Mutating a nanobody against PTS sugar transporter subunit IIA

The target was PTS sugar transporter subunit IIA from Acidobacteriota: MNGNGLETRLSRILDAECVRLGFRAATPDDAVERLLGPVLIREGFPPEAAASALEAIRNRERAGSTIVGNVALPHARVAGLKRIVASIGLNAEGVFESGPLATRVVLTFASPERATVEHLRFLAQVAQIFRADDVVPALLAAAGSGPGEVLEVLRARERA

The starting nanobody, numbered sequentially along its chain, was: QVQLVESGGGLVQAGGSLRLSCTASGYTGLIVYTAWYRQAPGKERELVAAIFPGGGTYYADSVKGRFTISRDNTKNTVSLQMDSLKPEDTAVYYCNAGAARRGRGRFSEFWGQGTQVTVSS

A model of the two together, with the target as the first chain:
Amino acid sequence: MNGNGLETRLSRILDAECVRLGFRAATPDDAVERLLGPVLIREGFPPEAAASALEAIRNRERAGSTIVGNVALPHARVAGLKRIVASIGLNAEGVFESGPLATRVVLTFASPERATVEHLRFLAQVAQIFRADDVVPALLAAAGSGPGEVLEVLRARERA
Amino acid sequence: QVQLVESGGGLVQAGGSLRLSCTASGYTGLIVYTAWYRQAPGKERELVAAIFPGGGTYYADSVKGRFTISRDNTKNTVSLQMDSLKPEDTAVYYCNAGAARRGRGRFSEFWGQGTQVTVSS
Repeated sequence: MNGNGLETRLSRILDAECVRLGFRAATPDDAVERLLGPVLIREGFPPEAAASALEAIRNRERAGSTIVGNVALPHARVAGLKRIVASIGLNAEGVFESGPLATRVVLTFASPERATVEHLRFLAQVAQIFRADDVVPALLAAAGSGPGEVLEVLRARERA
Repeated sequence: QVQLVESGGGLVQAGGSLRLSCTASGYTGLIVYTAWYRQAPGKERELVAAIFPGGGTYYADSVKGRFTISRDNTKNTVSLQMDSLKPEDTAVYYCNAGAARRGRGRFSEFWGQGTQVTVSS
């Protein structure tokens, strides 16, 4: 946790329920909805507020998709959040039913609306982790052992 | 004017199953979420399950693994399959949905009248 109380470490933000193995969605927009919609409700959003937050992420992505090392990173700052929330979907066979078949990891996150510095710090950390050519293969291998092992790979890469 | 009509409630023995349906009528816009809430006597209304258009689903911890929410886009119907029912599931179940008109960023929220589910031991 940094000095203003917001957690920005990926492995502390993700829990095992937010690591989706064998994940597939029809489109990138559907992936964001499936990965982050339930997380937003768990964070206390009523369904209507979660729907609004998901639309904000889709609108942000229409302005320019974020991709690092063949990982899709849909994200936005959204009203109503008290912490950064994230969810990751992994599939060695690809995470999208249509679109680029090379994409095997989707990490989506949302940040409090006013937490600009923390949002950018988190994005920079995620980009640093995923720029290494071997991180996606390591995550896919860990997926065979379960969500906990995926989190361990991420934790090890944060310290590097 | 959107109307949500619940059906499928009733009396069932513990361990049994029920399937609730929520059908939206009178609306020409996009449904952007549908949810089931329940309210037992003397308790606050609680969220049970929700589904988004792209298939994202949420379940309260108390119903995970027993309840399944699903949507039939061709009939504007959302169903809640409730298996392994317990007496604690006894409540009035309410359908809740949000709808947007094309080109709008705001959602209008709608509620059904409720359907009673009673699970006897």

Every structure and binding effect described here was computed, not measured.

The first variant, A50D, changed a CDR2 alanine that lay just within reach of target Ile41 and Pro47. It was predicted to be strongly deleterious. No reliable complex emerged, perhaps because a carboxylate beside these nonpolar residues would shed water without gaining a partner.

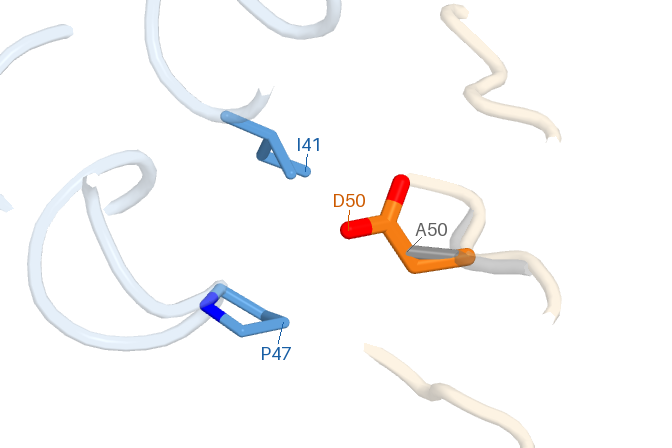
A50D overlaid on the baseline pose near target Ile41 and Pro47, with the old side chain gray, the new one orange and target residues blue. Only one of the repeated predictions is pictured each time, with dashes for its possible hydrogen bonds; the discussion ignores those that don't recur across predictions.

G56P replaced a CDR2 glycine that grazed target Glu33 and Arg34. This variant was predicted to bind far more weakly and could not be placed with confidence. Proline's restricted backbone may not have suited the loop.

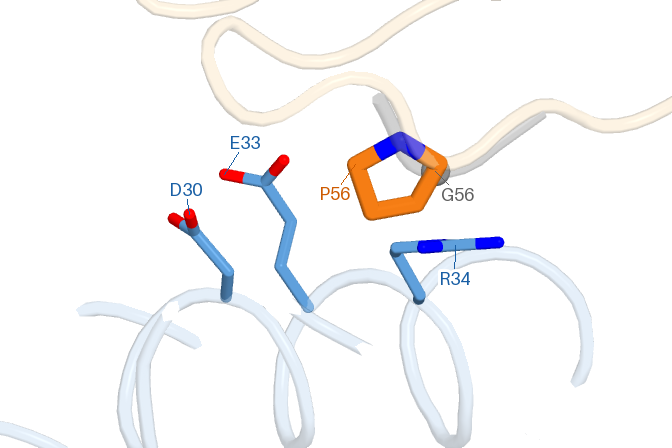
G56P overlaid on the baseline pose near target Asp30, Glu33 and Arg34.

G54A added a methyl group where the CDR2 backbone hydrogen-bonded to target Glu33. The mutation was predicted to boost binding, and the variant became the baseline. Ala54 kept the bond and rested against target Asp30, Glu33 and Arg34, while binder Val32 gained contact with target Ala51, and binder Tyr58 with target Arg42. The methyl probably filled space along the helix and steadied the loop.

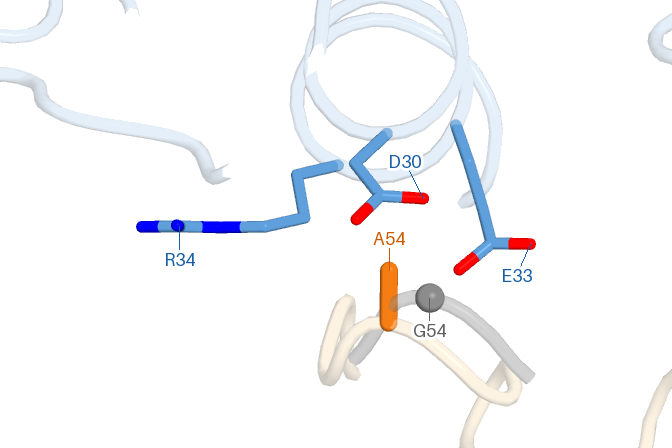
G54A beside target Asp30, Glu33 and Arg34.

F107I/E109Q altered CDR3, where Phe107 lay against target Glu48, Ala51 and Ser52, and Glu109 sat near that same glutamate. The pair was computed to be favorable and joined G54A in the baseline. Ile107 covered the same residues, and Gln109 hydrogen-bonded to target Glu48. Trading charge repulsion for a hydrogen bond is a plausible explanation, although neither mutation was tested alone.

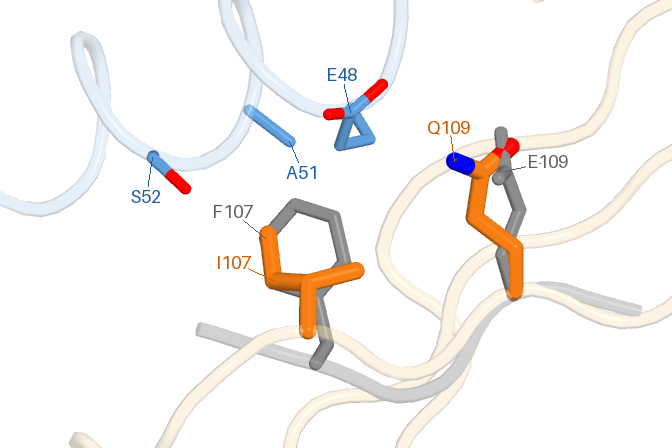
F107I/E109Q with target Glu48, Ala51 and Ser52.

Q109N shortened the amide side chain that touched and hydrogen-bonded to target Glu48. The predicted effect was neutral, so Gln109 stayed. Asn109 made less contact but kept the bond, suggesting that either amide length could serve.

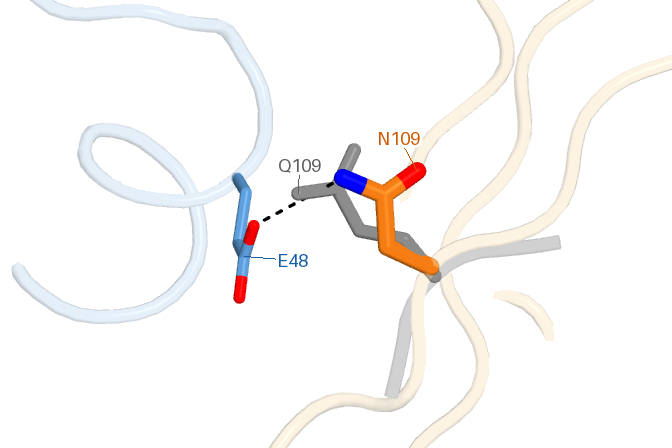
Q109N next to target Glu48.

F52L/R104N changed Phe52 in CDR2, which nestled among target Glu33, Gly37, Ile41, Ala50, Ala51 and Leu54, and Arg104 in CDR3, which brushed target Asn59. Together they were predicted to diminish binding. Leu52 reached only Glu33 and Gly37, Asn104 had no lasting partner, and binder Tyr58 lost target Pro38. Leucine was probably too small for this largely nonpolar patch, though R104N may have contributed.

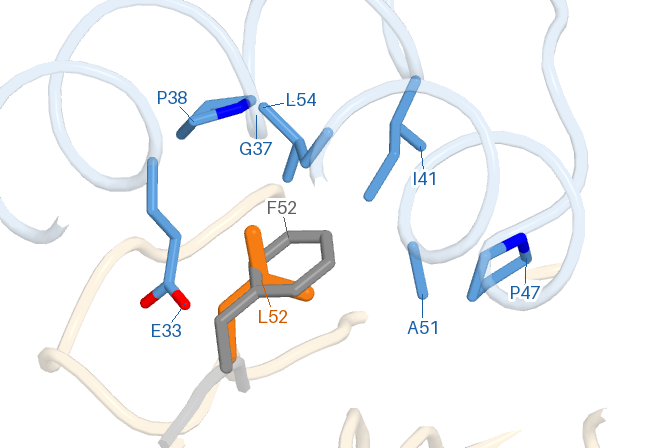
F52L among target Glu33, Gly37, Ile41, Ala51 and Leu54.

In F52Y/I107T, the same phenylalanine gained a hydroxyl, and threonine replaced the isoleucine covering target Glu48, Ala51 and Ser52. The combination was computed to be highly unfavorable. Tyr52 hydrogen-bonded to the backbone of target Pro47 but lost target Gly37 and Ala50, and Thr107 only skimmed Ser52. Binder Gly55 and Gly56 gained backbone bonds to target Glu33, yet the added hydrogen bonds apparently could not repay the poorer nonpolar fit.

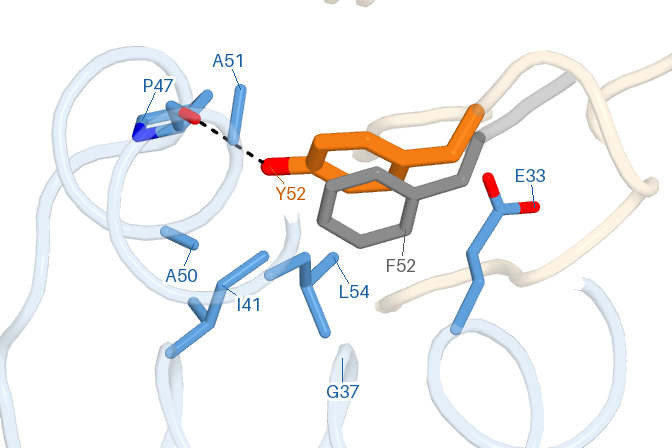
F52Y with target Glu33, Gly37, Ile41, Pro47 and Ala50.

G56A put a methyl on the glycine then lying at the edge of target Arg34 and Pro38. It was predicted to be neutral and was not kept. Ala56 met target Glu33 and Pro38, with a backbone bond to the former, but binder Ala54 lost target Arg34 and binder Tyr58 lost Pro38. The gains and losses may have cancelled.

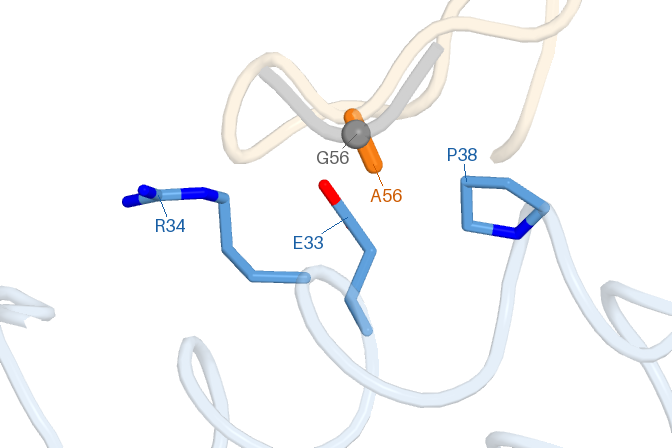
G56A near target Glu33, Arg34 and Pro38.

Y33F removed the hydroxyl from the CDR1 tyrosine resting on target Pro47 and Glu48. Predicted binding was essentially unchanged, and the baseline kept tyrosine. Phe33 made the same contacts, so the ring seemed to do the work.

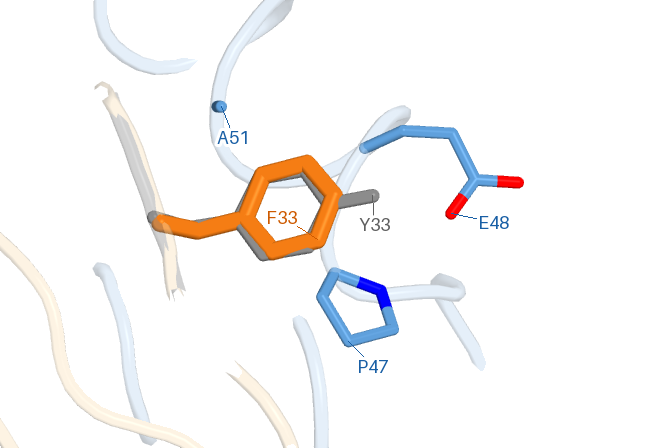
Y33F beside target Pro47, Glu48 and Ala51.

V32W/F52H enlarged a CDR1 valine touching target Ala51 and replaced the phenylalanine lying against target Ile41, Leu54 and their neighbors. The pair was predicted to be severely deleterious and gave no dependable binding geometry. Tryptophan may have crowded the helix, or histidine may have been too polar for the patch.

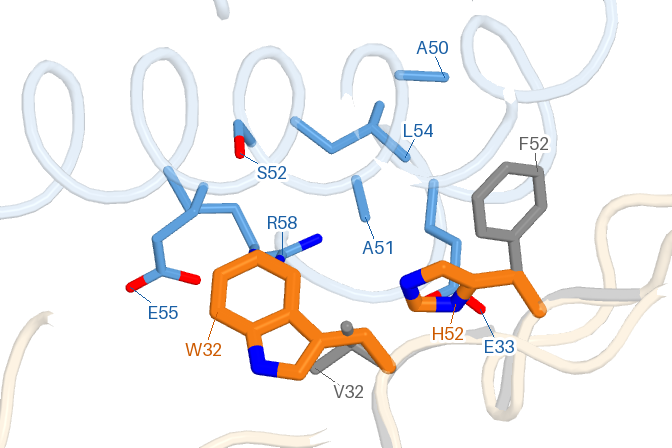
V32W/F52H overlaid on the baseline pose near target Glu33, Ala51, Leu54 and Glu55.

Y33L/R104N replaced the ring on target Pro47 and Glu48, along with the arginine near target Asn59. Much weaker binding was predicted. Leu33 still touched both partners, Asn104 made no stable contact, and binder Phe52 lost target Ala50. These modest changes hardly explained the drop, though a flat ring may fit proline better than a branched chain does.

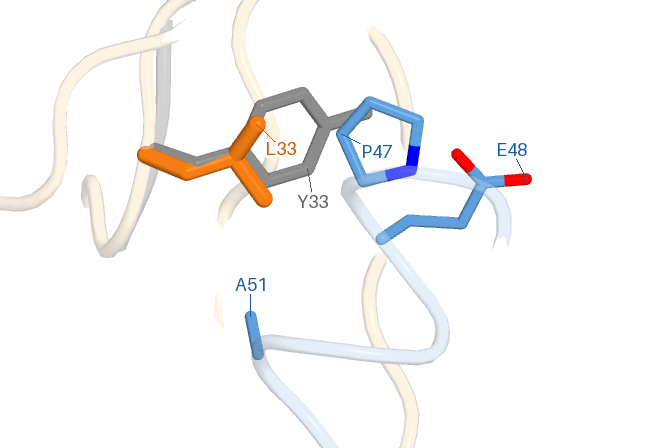
Y33L with target Pro47, Glu48 and Ala51.

A54Q/Y58E changed two CDR2 residues, the alanine against target Asp30, Glu33 and Arg34 and the tyrosine spanning target Pro38, Ile41 and Arg42. The mutations were predicted to diminish binding sharply, leaving the pose uncertain. A carboxylate in place of a ring over proline and isoleucine was the likelier cause, but its effect was not isolated.

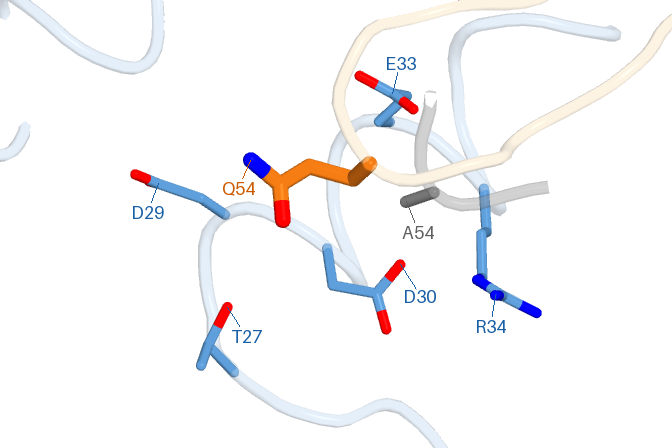
A54Q near target Asp30, Glu33 and Arg34.

Y33H/F52L exchanged the tyrosine on target Pro47 and Glu48 and the phenylalanine reaching from target Glu33 to Leu54. This variant was computed to be very unfavorable. His33 kept its partners, but Leu52 again touched only target Glu33 and Gly37, and binder Ile107 lost target Ala51. The underfilled patch probably mattered, perhaps compounded by histidine's polarity.

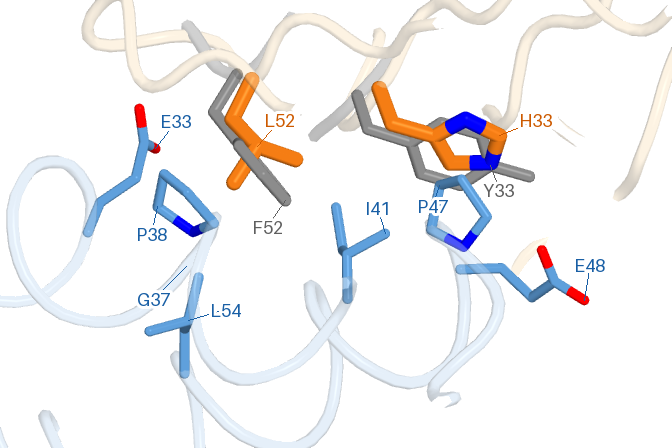
Y33H/F52L with target Glu33, Gly37, Ile41, Pro47 and Glu48.

A54K placed a long, positive side chain where alanine met target Asp30, Glu33 and Arg34. The mutation was predicted to be neutral, and alanine remained. Lys54 preserved those contacts and the backbone bond but formed no salt bridge, so its extra length and charge seemed to add little.

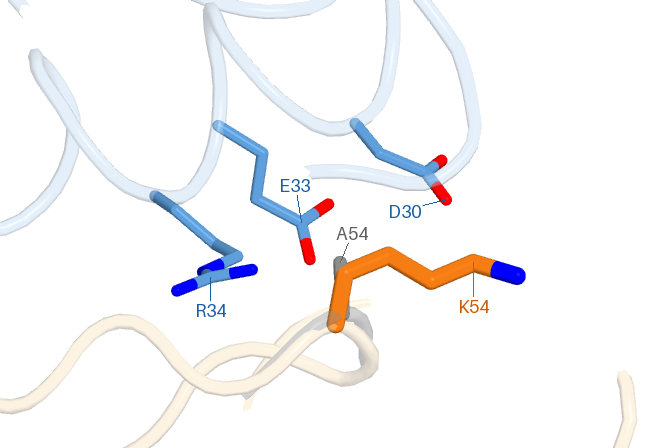
A54K beside target Asp30, Glu33 and Arg34.

Y33F/A54K combined mutations of the tyrosine on target Pro47 and Glu48 and the alanine by target Asp30, Glu33 and Arg34. Their computed effect was neutral, leaving the baseline as it was. Phe33 held both contacts, while Lys54 lost only Arg34, a contact that appeared dispensable here.

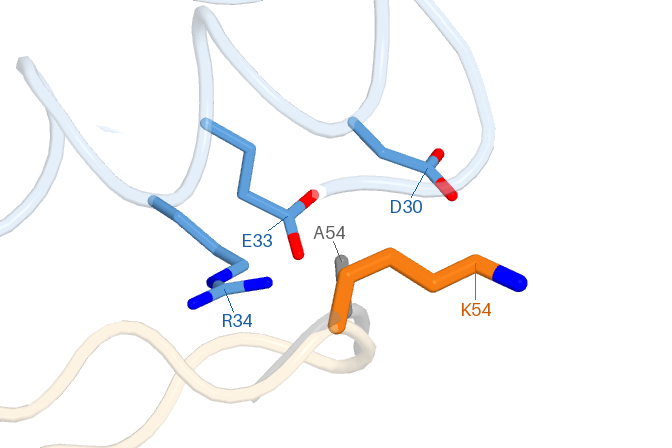
A54K in the double variant, with target Asp30, Glu33 and Arg34.

Y33R substituted arginine for the ring lying on target Pro47 and Glu48. It was predicted to be strongly deleterious. Arg33 touched both and even formed a salt bridge with Glu48, so the contacts alone did not account for the result. An exposed ion pair may be worth less than a ring against proline.

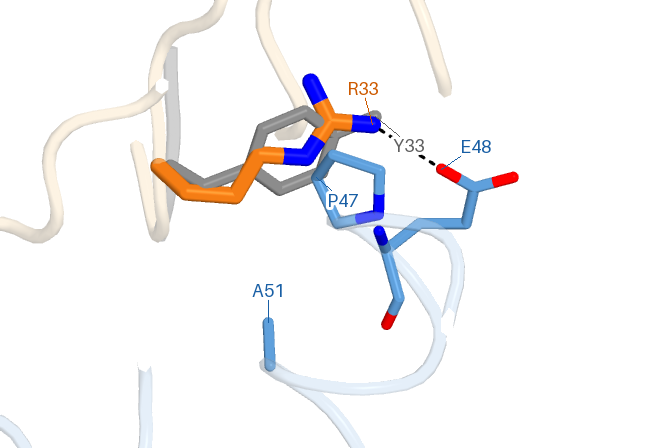
Y33R next to target Pro47, Glu48 and Ala51.

Y33D/Y58R put charges in place of two tyrosines, the first on target Pro47 and Glu48 and the second on target Pro38, Ile41 and Arg42. The variant was predicted to bind much more weakly, and no trustworthy complex was obtained. Besides removing a ring, each mutation could have brought like charges together, at Glu48 and Arg42 respectively.

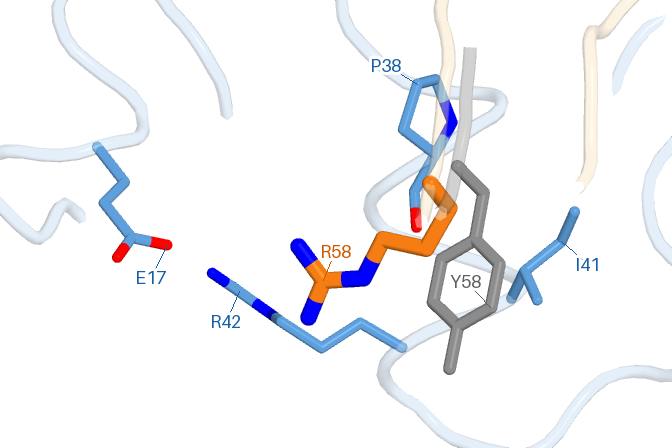
Y58R overlaid on the baseline pose near target Pro38, Ile41 and Arg42.

R104K kept the positive charge of the CDR3 residue that lightly brushed target Asn59. It was computed to be neutral and was not adopted. Lys104 had no persistent partner, suggesting that the arginine's contact contributed little.

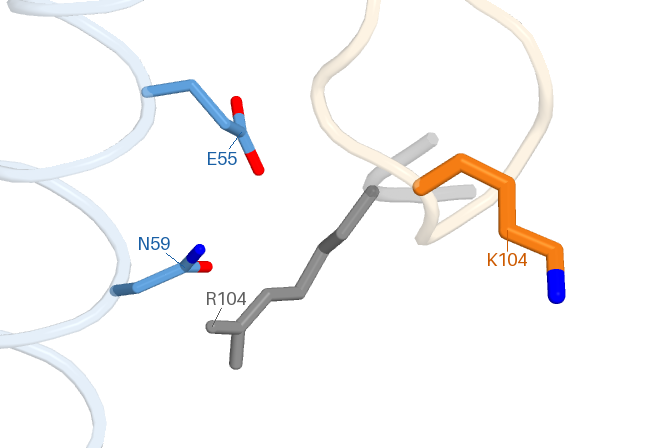
R104K near target Glu55 and Asn59.

The best design carried G54A/F107I/E109Q and was predicted, with a confidently modelled interface, to bind far more tightly than the starting nanobody: QVQLVESGGGLVQAGGSLRLSCTASGYTGLIVYTAWYRQAPGKERELVAAIFPAGGTYYADSVKGRFTISRDNTKNTVSLQMDSLKPEDTAVYYCNAGAARRGRGRISQFWGQGTQVTVSS

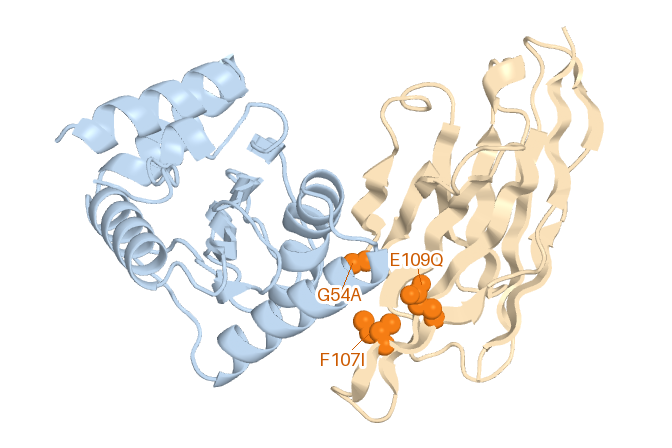
The final complex, with the target pale blue, the binder pale orange and the G54A/F107I/E109Q side chains as orange spheres.

Overall, the predictions favored aromatic rings over the nonpolar parts of the target's helices. Binder Phe52 filled the patch around target Gly37, Ile41, Ala50, Ala51 and Leu54, and binder Tyr58 covered target Pro38, Ile41 and Arg42. Every replacement of either fared worse, though always alongside another mutation. Binder position 33 needed tyrosine or phenylalanine against target Pro47, with binder Leu47 and Val32 adding nonpolar contact nearby.

Around these rings, the predictions favored alanine or lysine over glycine at binder position 54, with its backbone bonded to target Glu33. In CDR3 they favored nonpolar Ile107 together with a neutral amide at 109 facing target Glu48. They argued against aspartate at binder position 50, proline at 56, and trading ring contacts for charged or more polar groups, even when a new salt bridge or hydrogen bond formed.